User: The target is a C2H2-type domain-containing protein from Fusarium.

Target sequence: MTGLATYTNAIITLRPSQLQKLKSLGLYYNSPEPAIICIKYGFAINPTHAPRHPGDKHHIPKSARRGLKPLIYSLNLPNPETLPLQPNGSPPHPNLTVYKGSACKHCGLRSISEKVLLAHMKSKHSKDIKLAAQQQTRHWLSDHIQQGLSFQSWSANDIRRSWIIADNNPTVPITPRIRS

Starting nanobody, numbered sequentially: EVQLVESGGGLVQAGDSLRLSCTASGRTSSILLMAWFRQAPGKEREFVSVILLSRDAPDYADSVRGRFSISADSAKNTVYLQMNSLKPEDTAVYYCAVAFQRNFDGLSDESEYDHWGQGTQVTVSS

A model of the two together, with the target as the first chain:
Amino acid sequence: MTGLATYTNAIITLRPSQLQKLKSLGLYYNSPEPAIICIKYGFAINPTHAPRHPGDKHHIPKSARRGLKPLIYSLNLPNPETLPLQPNGSPPHPNLTVYKGSACKHCGLRSISEKVLLAHMKSKHSKDIKLAAQQQTRHWLSDHIQQGLSFQSWSANDIRRSWIIADNNPTVPITPRIRS
Amino acid sequence: EVQLVESGGGLVQAGDSLRLSCTASGRTSSILLMAWFRQAPGKEREFVSVILLSRDAPDYADSVRGRFSISADSAKNTVYLQMNSLKPEDTAVYYCAVAFQRNFDGLSDESEYDHWGQGTQVTVSS
Repeated sequence: MTGLATYTNAIITLRPSQLQKLKSLGLYYNSPEPAIICIKYGFAINPTHAPRHPGDKHHIPKSARRGLKPLIYSLNLPNPETLPLQPNGSPPHPNLTVYKGSACKHCGLRSISEKVLLAHMKSKHSKDIKLAAQQQTRHWLSDHIQQGLSFQSWSANDIRRSWIIADNNPTVPITPRIRS
Repeated sequence: EVQLVESGGGLVQAGDSLRLSCTASGRTSSILLMAWFRQAPGKEREFVSVILLSRDAPDYADSVRGRFSISADSAKNTVYLQMNSLKPEDTAVYYCAVAFQRNFDGLSDESEYDHWGQGTQVTVSS
């Protein structure tokens, strides 16, 4: 599989002094997926907003941000929404926010809201709900919803482009409940 | 549902300190943000402080920055607001709020918070 042009070409190495400048502003230059990550809030910043972010969100004065805009623009960063997702089961990225939530066992739909997932189940998986009710199971949620999952994503507010994280090998994707 | 219980309010003198607590119970595992808002008599509710629990990352309204400190004990589902150098203009009902959403640009916007406590009164006399 060839990488997309936005992914394969442009890992620019910064000098230690440049990395330290970014760190002093609460920013982290990520590789191999090229991004400027806000360490404080744990997401990859849109490059067009990244020069203002330390002032707007970290309250850092303008004098301390001198030279930041040309530095960030020299990295030629992609929009974080185009970065490749990490595989489900990846170890936690230390600089991204961890979200707690659940997923539909039948199709993998993810949400931090169980209410959203319950509505989804009734709308899209009513046959599976009816079958479980005929079996008189008392594990209604656990039959259809995988709870207790942790997610990460590059961008803020982008649940559709998230991945499930885990601490230990082996990698465990979202799976139906095991036979019992 | 999430239930929030604030405590620690009271009457203090200007220059004093006070520590508020807010404990969340119920379906707490998906809580992303815990915040404090306050409402003085005759005024609209205003943002005071927020913490992003998973990163222990606080933020503050400019009017309290440097005087107030927010912290969390995730094992107890509790957030604290340490209020130092209190002024009469800090007099208000203080509300705890939680959010499950990820809109970091709207941290000070009360409409982005999903559940609210009943509030605790803080009165600072001159």

Advisor: All structures and outcomes here are computed, and no experiment supports any statement about binding.

User: The first mutant is F104I. The nanobody's Phe104, in CDR3, rests against the target's Tyr41, Phe43 and Ala156. What happens?

Advisor: The modelled interaction is essentially unchanged, so the starting design remains the incumbent. Ile104 keeps Tyr41 and Phe43, loses Ala156, and touches the target's Lys57, adding a backbone hydrogen bond to it. An aromatic ring seems unnecessary here.

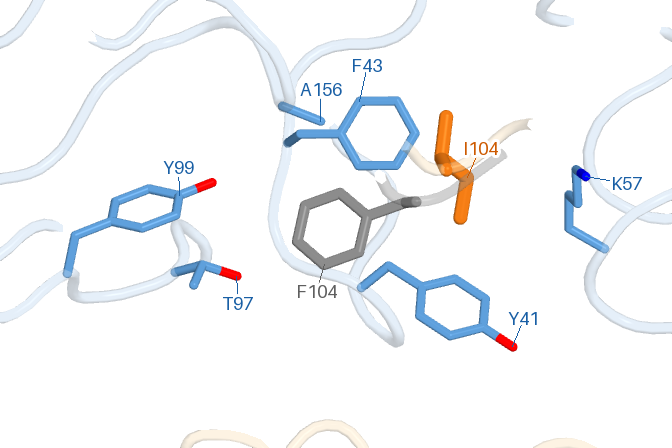
F104I near the target's Tyr41, Phe43 and Lys57, with the old side chain gray, the new one orange and target residues blue. Throughout, dashed lines are the polar contacts of just the one model drawn; the discussion ignores those that don't recur across predictions.

User: What about L52N? Leu52, in CDR2, lies against the target's Tyr41.

Advisor: It is predicted to impair binding severely, leaving no reliable docking arrangement. Asparagine is near leucine in size but polar, and probably covers the tyrosine ring poorly.

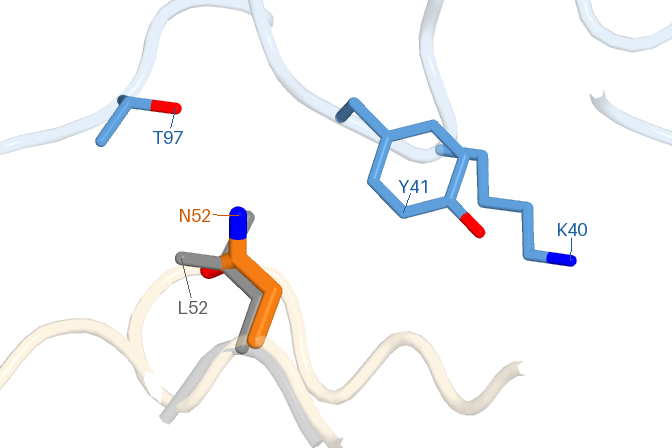
L52N beside the target's Lys40, Tyr41 and Thr97.

User: In D59F, the CDR2 aspartate being replaced hydrogen-bonds to the target's Tyr41 and His59. How does that go?

Advisor: The modelled interaction gets much weaker, and the nanobody's placement becomes uncertain. Phenylalanine cannot make those bonds, and its bulk may crowd the site.

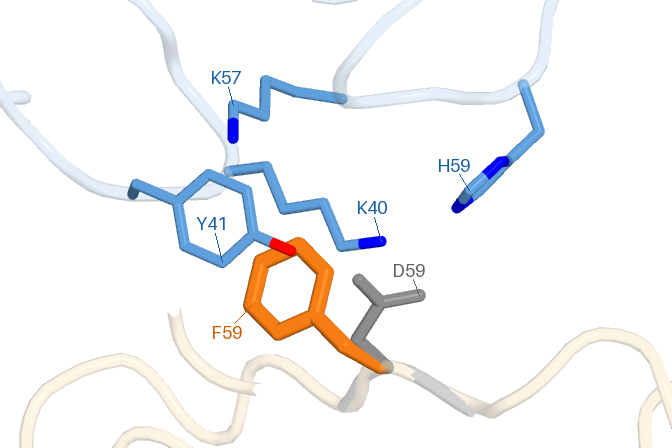
D59F overlaid on the incumbent's pose, near the target's Tyr41 and His59.

User: Next is S54I+R55W+D105Q. In CDR2, Ser54 grazes the target's Thr97 and Val98, while Arg55 hydrogen-bonds to the backbone of Ile39, Pro94 and Leu96 and touches Tyr41, Gly42 and Asn95. Asp105, in CDR3, forms a salt bridge with the target's Lys57.

Advisor: Together they are predicted to impair binding greatly, with no dependable pose. Tryptophan cannot reproduce arginine's spread of hydrogen bonds, and glutamine lacks aspartate's charge, but no one substitution can be singled out.

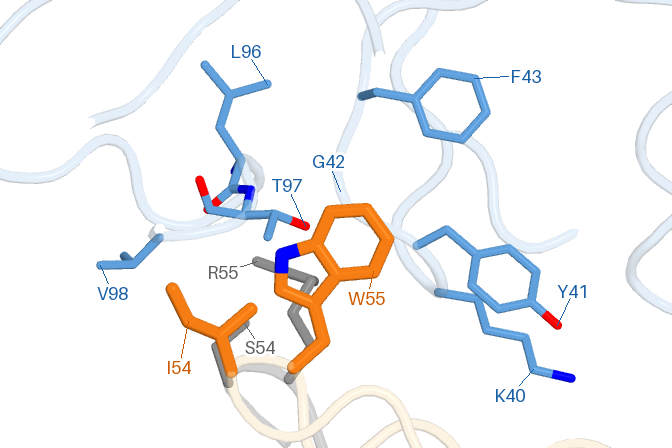
R55W and S54I overlaid on the incumbent's pose, near the target's Tyr41, Leu96 and Thr97.

User: And D105W alone, at the position paired with the target's Lys57?

Advisor: The modelled interaction gets far weaker, and the complex is poorly defined. Losing the negative charge is a likely cause, though the large ring may also fit badly.

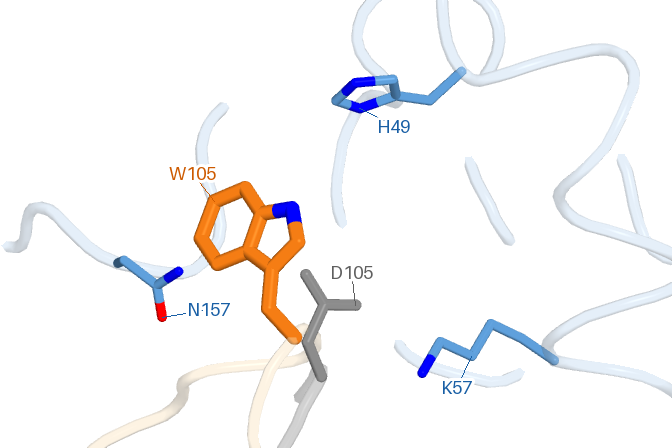
D105W with the target's His49, Lys57 and Asn157.

User: D105P replaces the same salt-bridging aspartate with proline. What follows?

Advisor: This too is predicted to impair binding heavily, without a trustworthy pose. Proline may distort the loop, but it shares a lack of charge with tryptophan and glutamine, which suggests that the pairing with Lys57 matters.

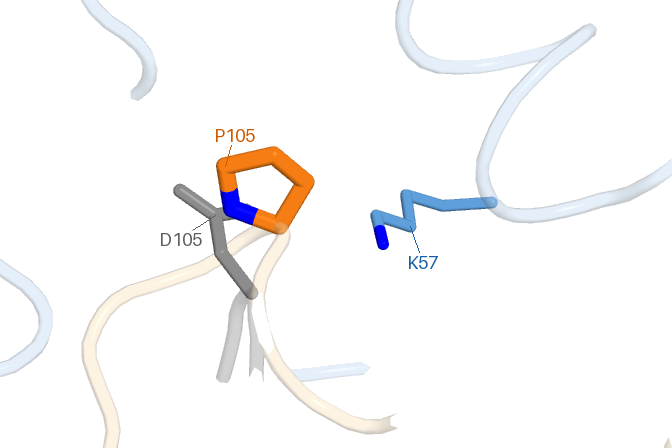
D105P beside the target's Lys57.

User: How about L32V+L52T+R55K? Leu32, in CDR1, contacts the target's Tyr99, Leu52 meets its Tyr41, and Arg55 bonds to its backbone.

Advisor: The modelled interaction gets much weaker, and no convincing arrangement emerges. Valine and threonine have less reach than leucine, while lysine keeps the charge but lacks arginine's branched hydrogen-bonding tip. Any of these could contribute.

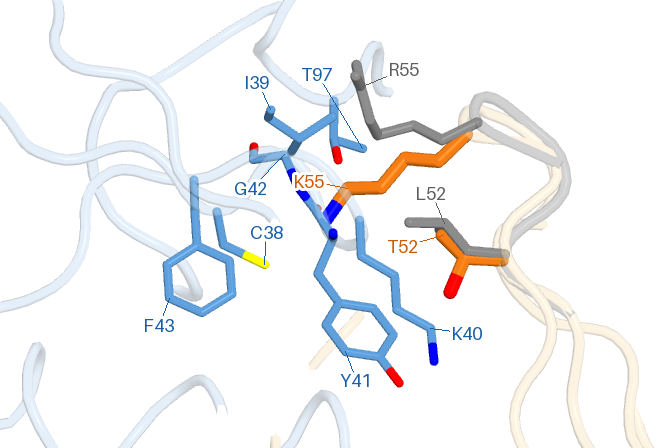
R55K and L52T overlaid on the incumbent's pose, near the target's Ile39, Lys40 and Tyr41.

User: Then comes R27S+R55H+D59E. Arg27, in CDR1, forms a salt bridge with the target's Glu114. Arg55 bonds to the target's backbone, and Asp59 to its Tyr41 and His59.

Advisor: The combination is predicted to impair binding sharply, leaving the docking unresolved. Serine cannot form the bridge, histidine is shorter than arginine, and glutamate shifts the carboxylate outward. Their separate effects are unknown.

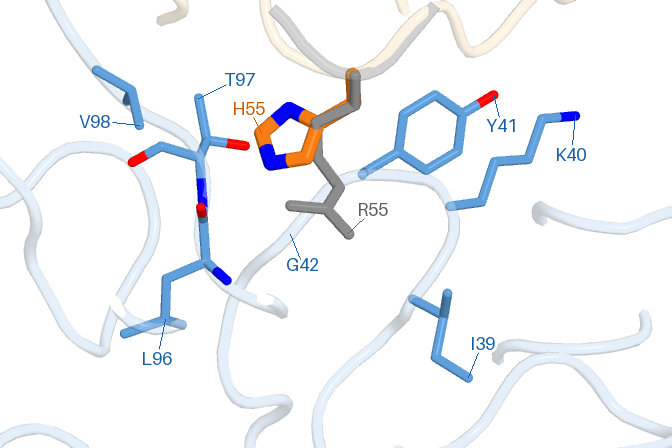
R55H overlaid on the incumbent's pose, near the target's Ile39, Tyr41 and Leu96.

User: What does L52Y+R55I+L107Y do? Leu52, Arg55 and CDR3's Leu107 all touch the target's Tyr41, and Arg55 also makes its backbone bonds.

Advisor: A far weaker modelled interaction results, with no credible pose. The new rings may crowd Tyr41, and isoleucine's side chain cannot hydrogen-bond. Every mutant lacking Arg55 has fared badly, though always with other substitutions present.

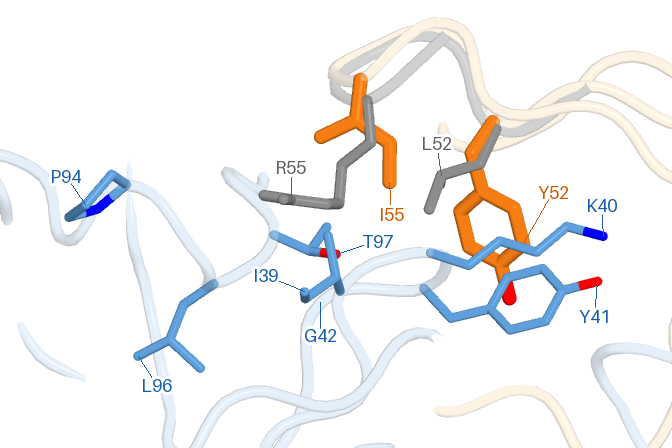
R55I and L52Y overlaid on the incumbent's pose, near the target's Tyr41, Pro94 and Leu96.

User: L52Q again changes the leucine against the target's Tyr41. What is the result?

Advisor: It is predicted to impair binding greatly, and the placement is unreliable. As with asparagine, a polar amide seems a poor replacement for a hydrophobic contact.

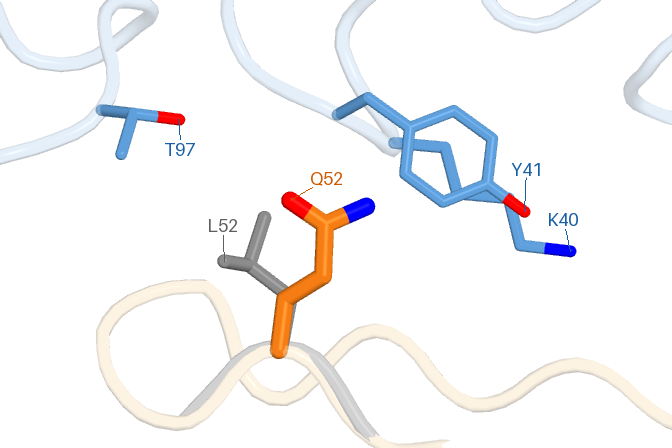
L52Q with the target's Lys40, Tyr41 and Thr97.

User: And L52F, at that same contact with Tyr41?

Advisor: The modelled interaction gets weaker, though less drastically than with the amides, and the pose is still uncertain. Hydrophobicity apparently helps, but leucine's size and shape seem to matter too.

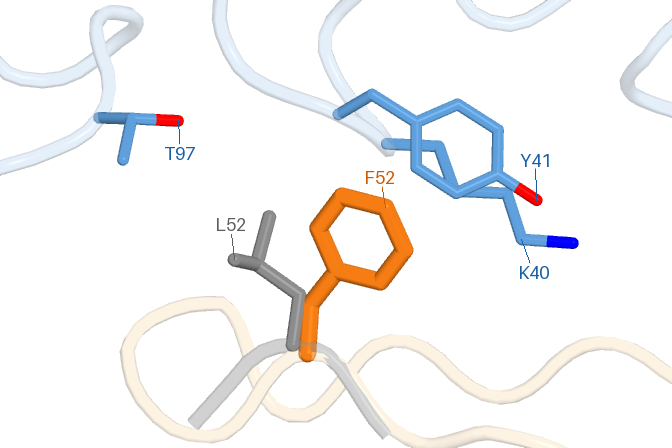
L52F next to the target's Lys40, Tyr41 and Thr97.

User: S29A alters a CDR1 serine that only brushes the target's Lys100. Does it matter?

Advisor: Predicted binding stays about level, and the starting design is still the incumbent. Ala29 makes the same faint contact, so the hydroxyl probably contributes little.

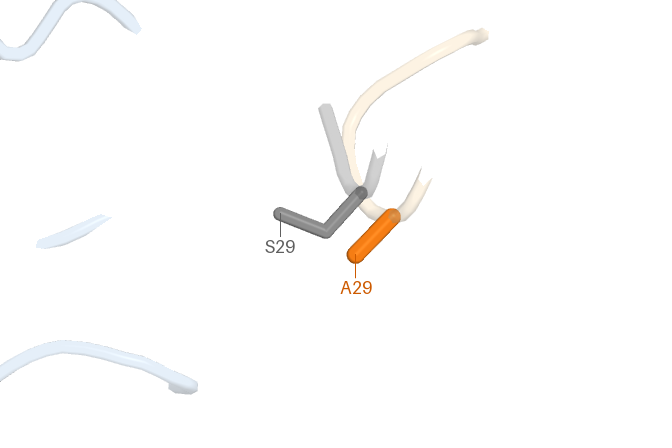
S29A, with no target residue near enough to be drawn.

User: What about P58T? Pro58, in CDR2, makes a backbone hydrogen bond to the target's Lys40.

Advisor: It is predicted to improve binding, and this mutant becomes the incumbent. Thr58 keeps that bond, while the nanobody's Asp59 loses its bond to the target's Tyr41. The contacts do not explain the gain, although removing proline might let the backbone settle more comfortably.

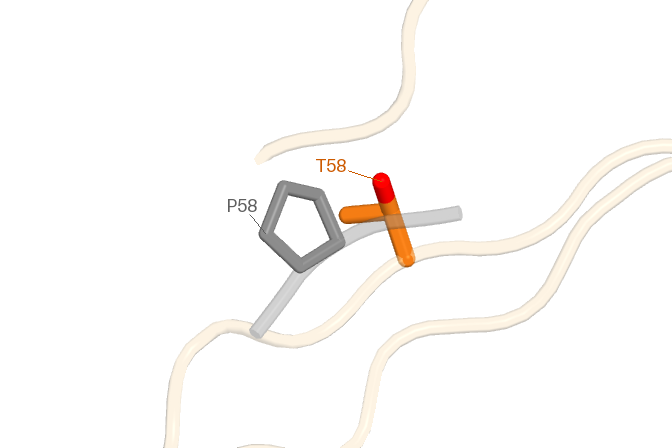
P58T, with no target residue within drawing range.

User: R102W is made on that background. Arg102, in CDR3, hydrogen-bonds to the target's Tyr99 and leans against both Tyr99 and Ala156.

Advisor: The modelled interaction gets much stronger, and the new incumbent is P58T+R102W. Trp102 still hydrogen-bonds to Tyr99, bonds to the backbone of Ala156, and nestles against Tyr41, Phe43 and Ala156. The nanobody's Phe104 gives up Ala156 for the target's His53 and Lys57, and its Phe100 reaches the target's Ile112. The broad indole probably suits this aromatic patch because it covers nonpolar surface while still offering a hydrogen bond.

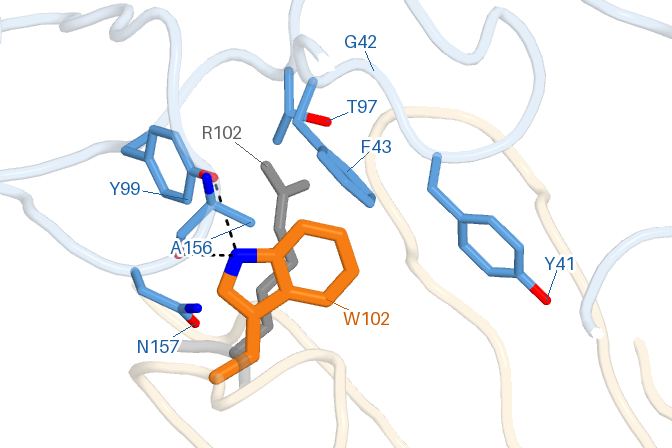
R102W among the target's Tyr41, Phe43, Tyr99 and Ala156.

User: How does Q101N fare? Gln101, in CDR3, touches the target's Ile112.

Advisor: The modelled interaction hardly changes, so the substitution is not kept. Asn101 also touches Ile112, suggesting that either amide length serves.

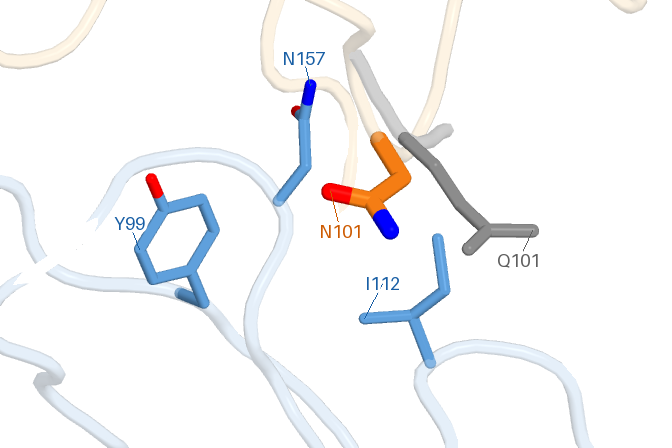
Q101N near the target's Tyr99, Ile112 and Asn157.

User: Now take F104I+L107M+E112L, all in CDR3. Phe104 contacts the target's Tyr41, Phe43, His53 and Lys57. Leu107 now only skims Tyr41, and the nanobody's Glu112 has no consistent target contact.

Advisor: The set is predicted to improve binding and is carried forward. Ile104 loses His53, keeps the other contacts and adds a backbone hydrogen bond to Lys57. Met107 settles against Tyr41, while Leu112 has no lasting contact. Asp105 regains its salt bridge with Lys57, which had lapsed, and Gln101 leaves the target's Ile112. A better fit around Tyr41 and Lys57 is plausible, but no single substitution can take the credit. F104I alone was neutral in the starting design.

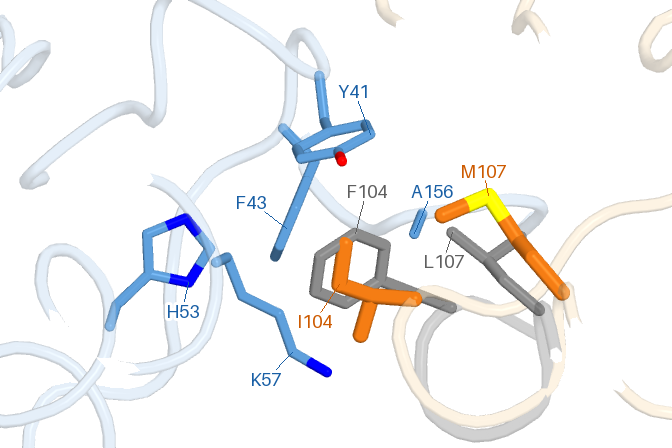
F104I and L107M with the target's Tyr41, Phe43, His53 and Lys57.

User: Which design is best overall?

Advisor: It is P58T+R102W+F104I+L107M+E112L, whose modelled interaction is far stronger than the starting design's, with a confidently predicted interface.

Final sequence: EVQLVESGGGLVQAGDSLRLSCTASGRTSSILLMAWFRQAPGKEREFVSVILLSRDATDYADSVRGRFSISADSAKNTVYLQMNSLKPEDTAVYYCAVAFQWNIDGMSDESLYDHWGQGTQVTVSS

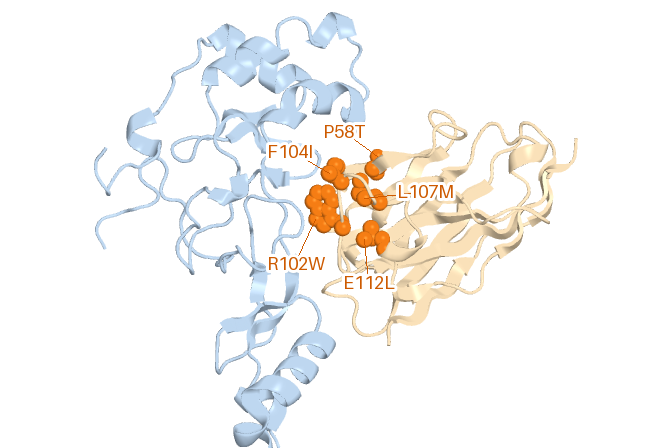
The final complex, with the target pale blue, the nanobody pale orange and the substituted side chains as orange spheres.

User: What does this target want from a binder?

Advisor: The predictions favor hydrophobic side chains fitted around the target's Tyr41 and Phe43. On the nanobody, that means tryptophan at 102, the clearest single gain, which also hydrogen-bonds to the target's Tyr99. It also means leucine at 52, isoleucine or phenylalanine at 104, and methionine at 107, though methionine is supported only in combination. Threonine is favored over proline at 58, where the bond to the target's Lys40 comes from the backbone.

Polar contacts surround this core. The nanobody's Asp105 pairs with the target's Lys57, and its Arg55 bonds to the backbone of Ile39 and Pro94. Its Arg27 pairs with Glu114, and its Leu32 meets Tyr99. These look worth keeping, although only Asp105 is tested alone. Positions 29 and 101 tolerate the conservative swaps tried.

The predictions disfavor amides or aromatic rings at 52, tryptophan or proline at 105, and phenylalanine at 59, even though Asp59 makes no notable contact in the final design.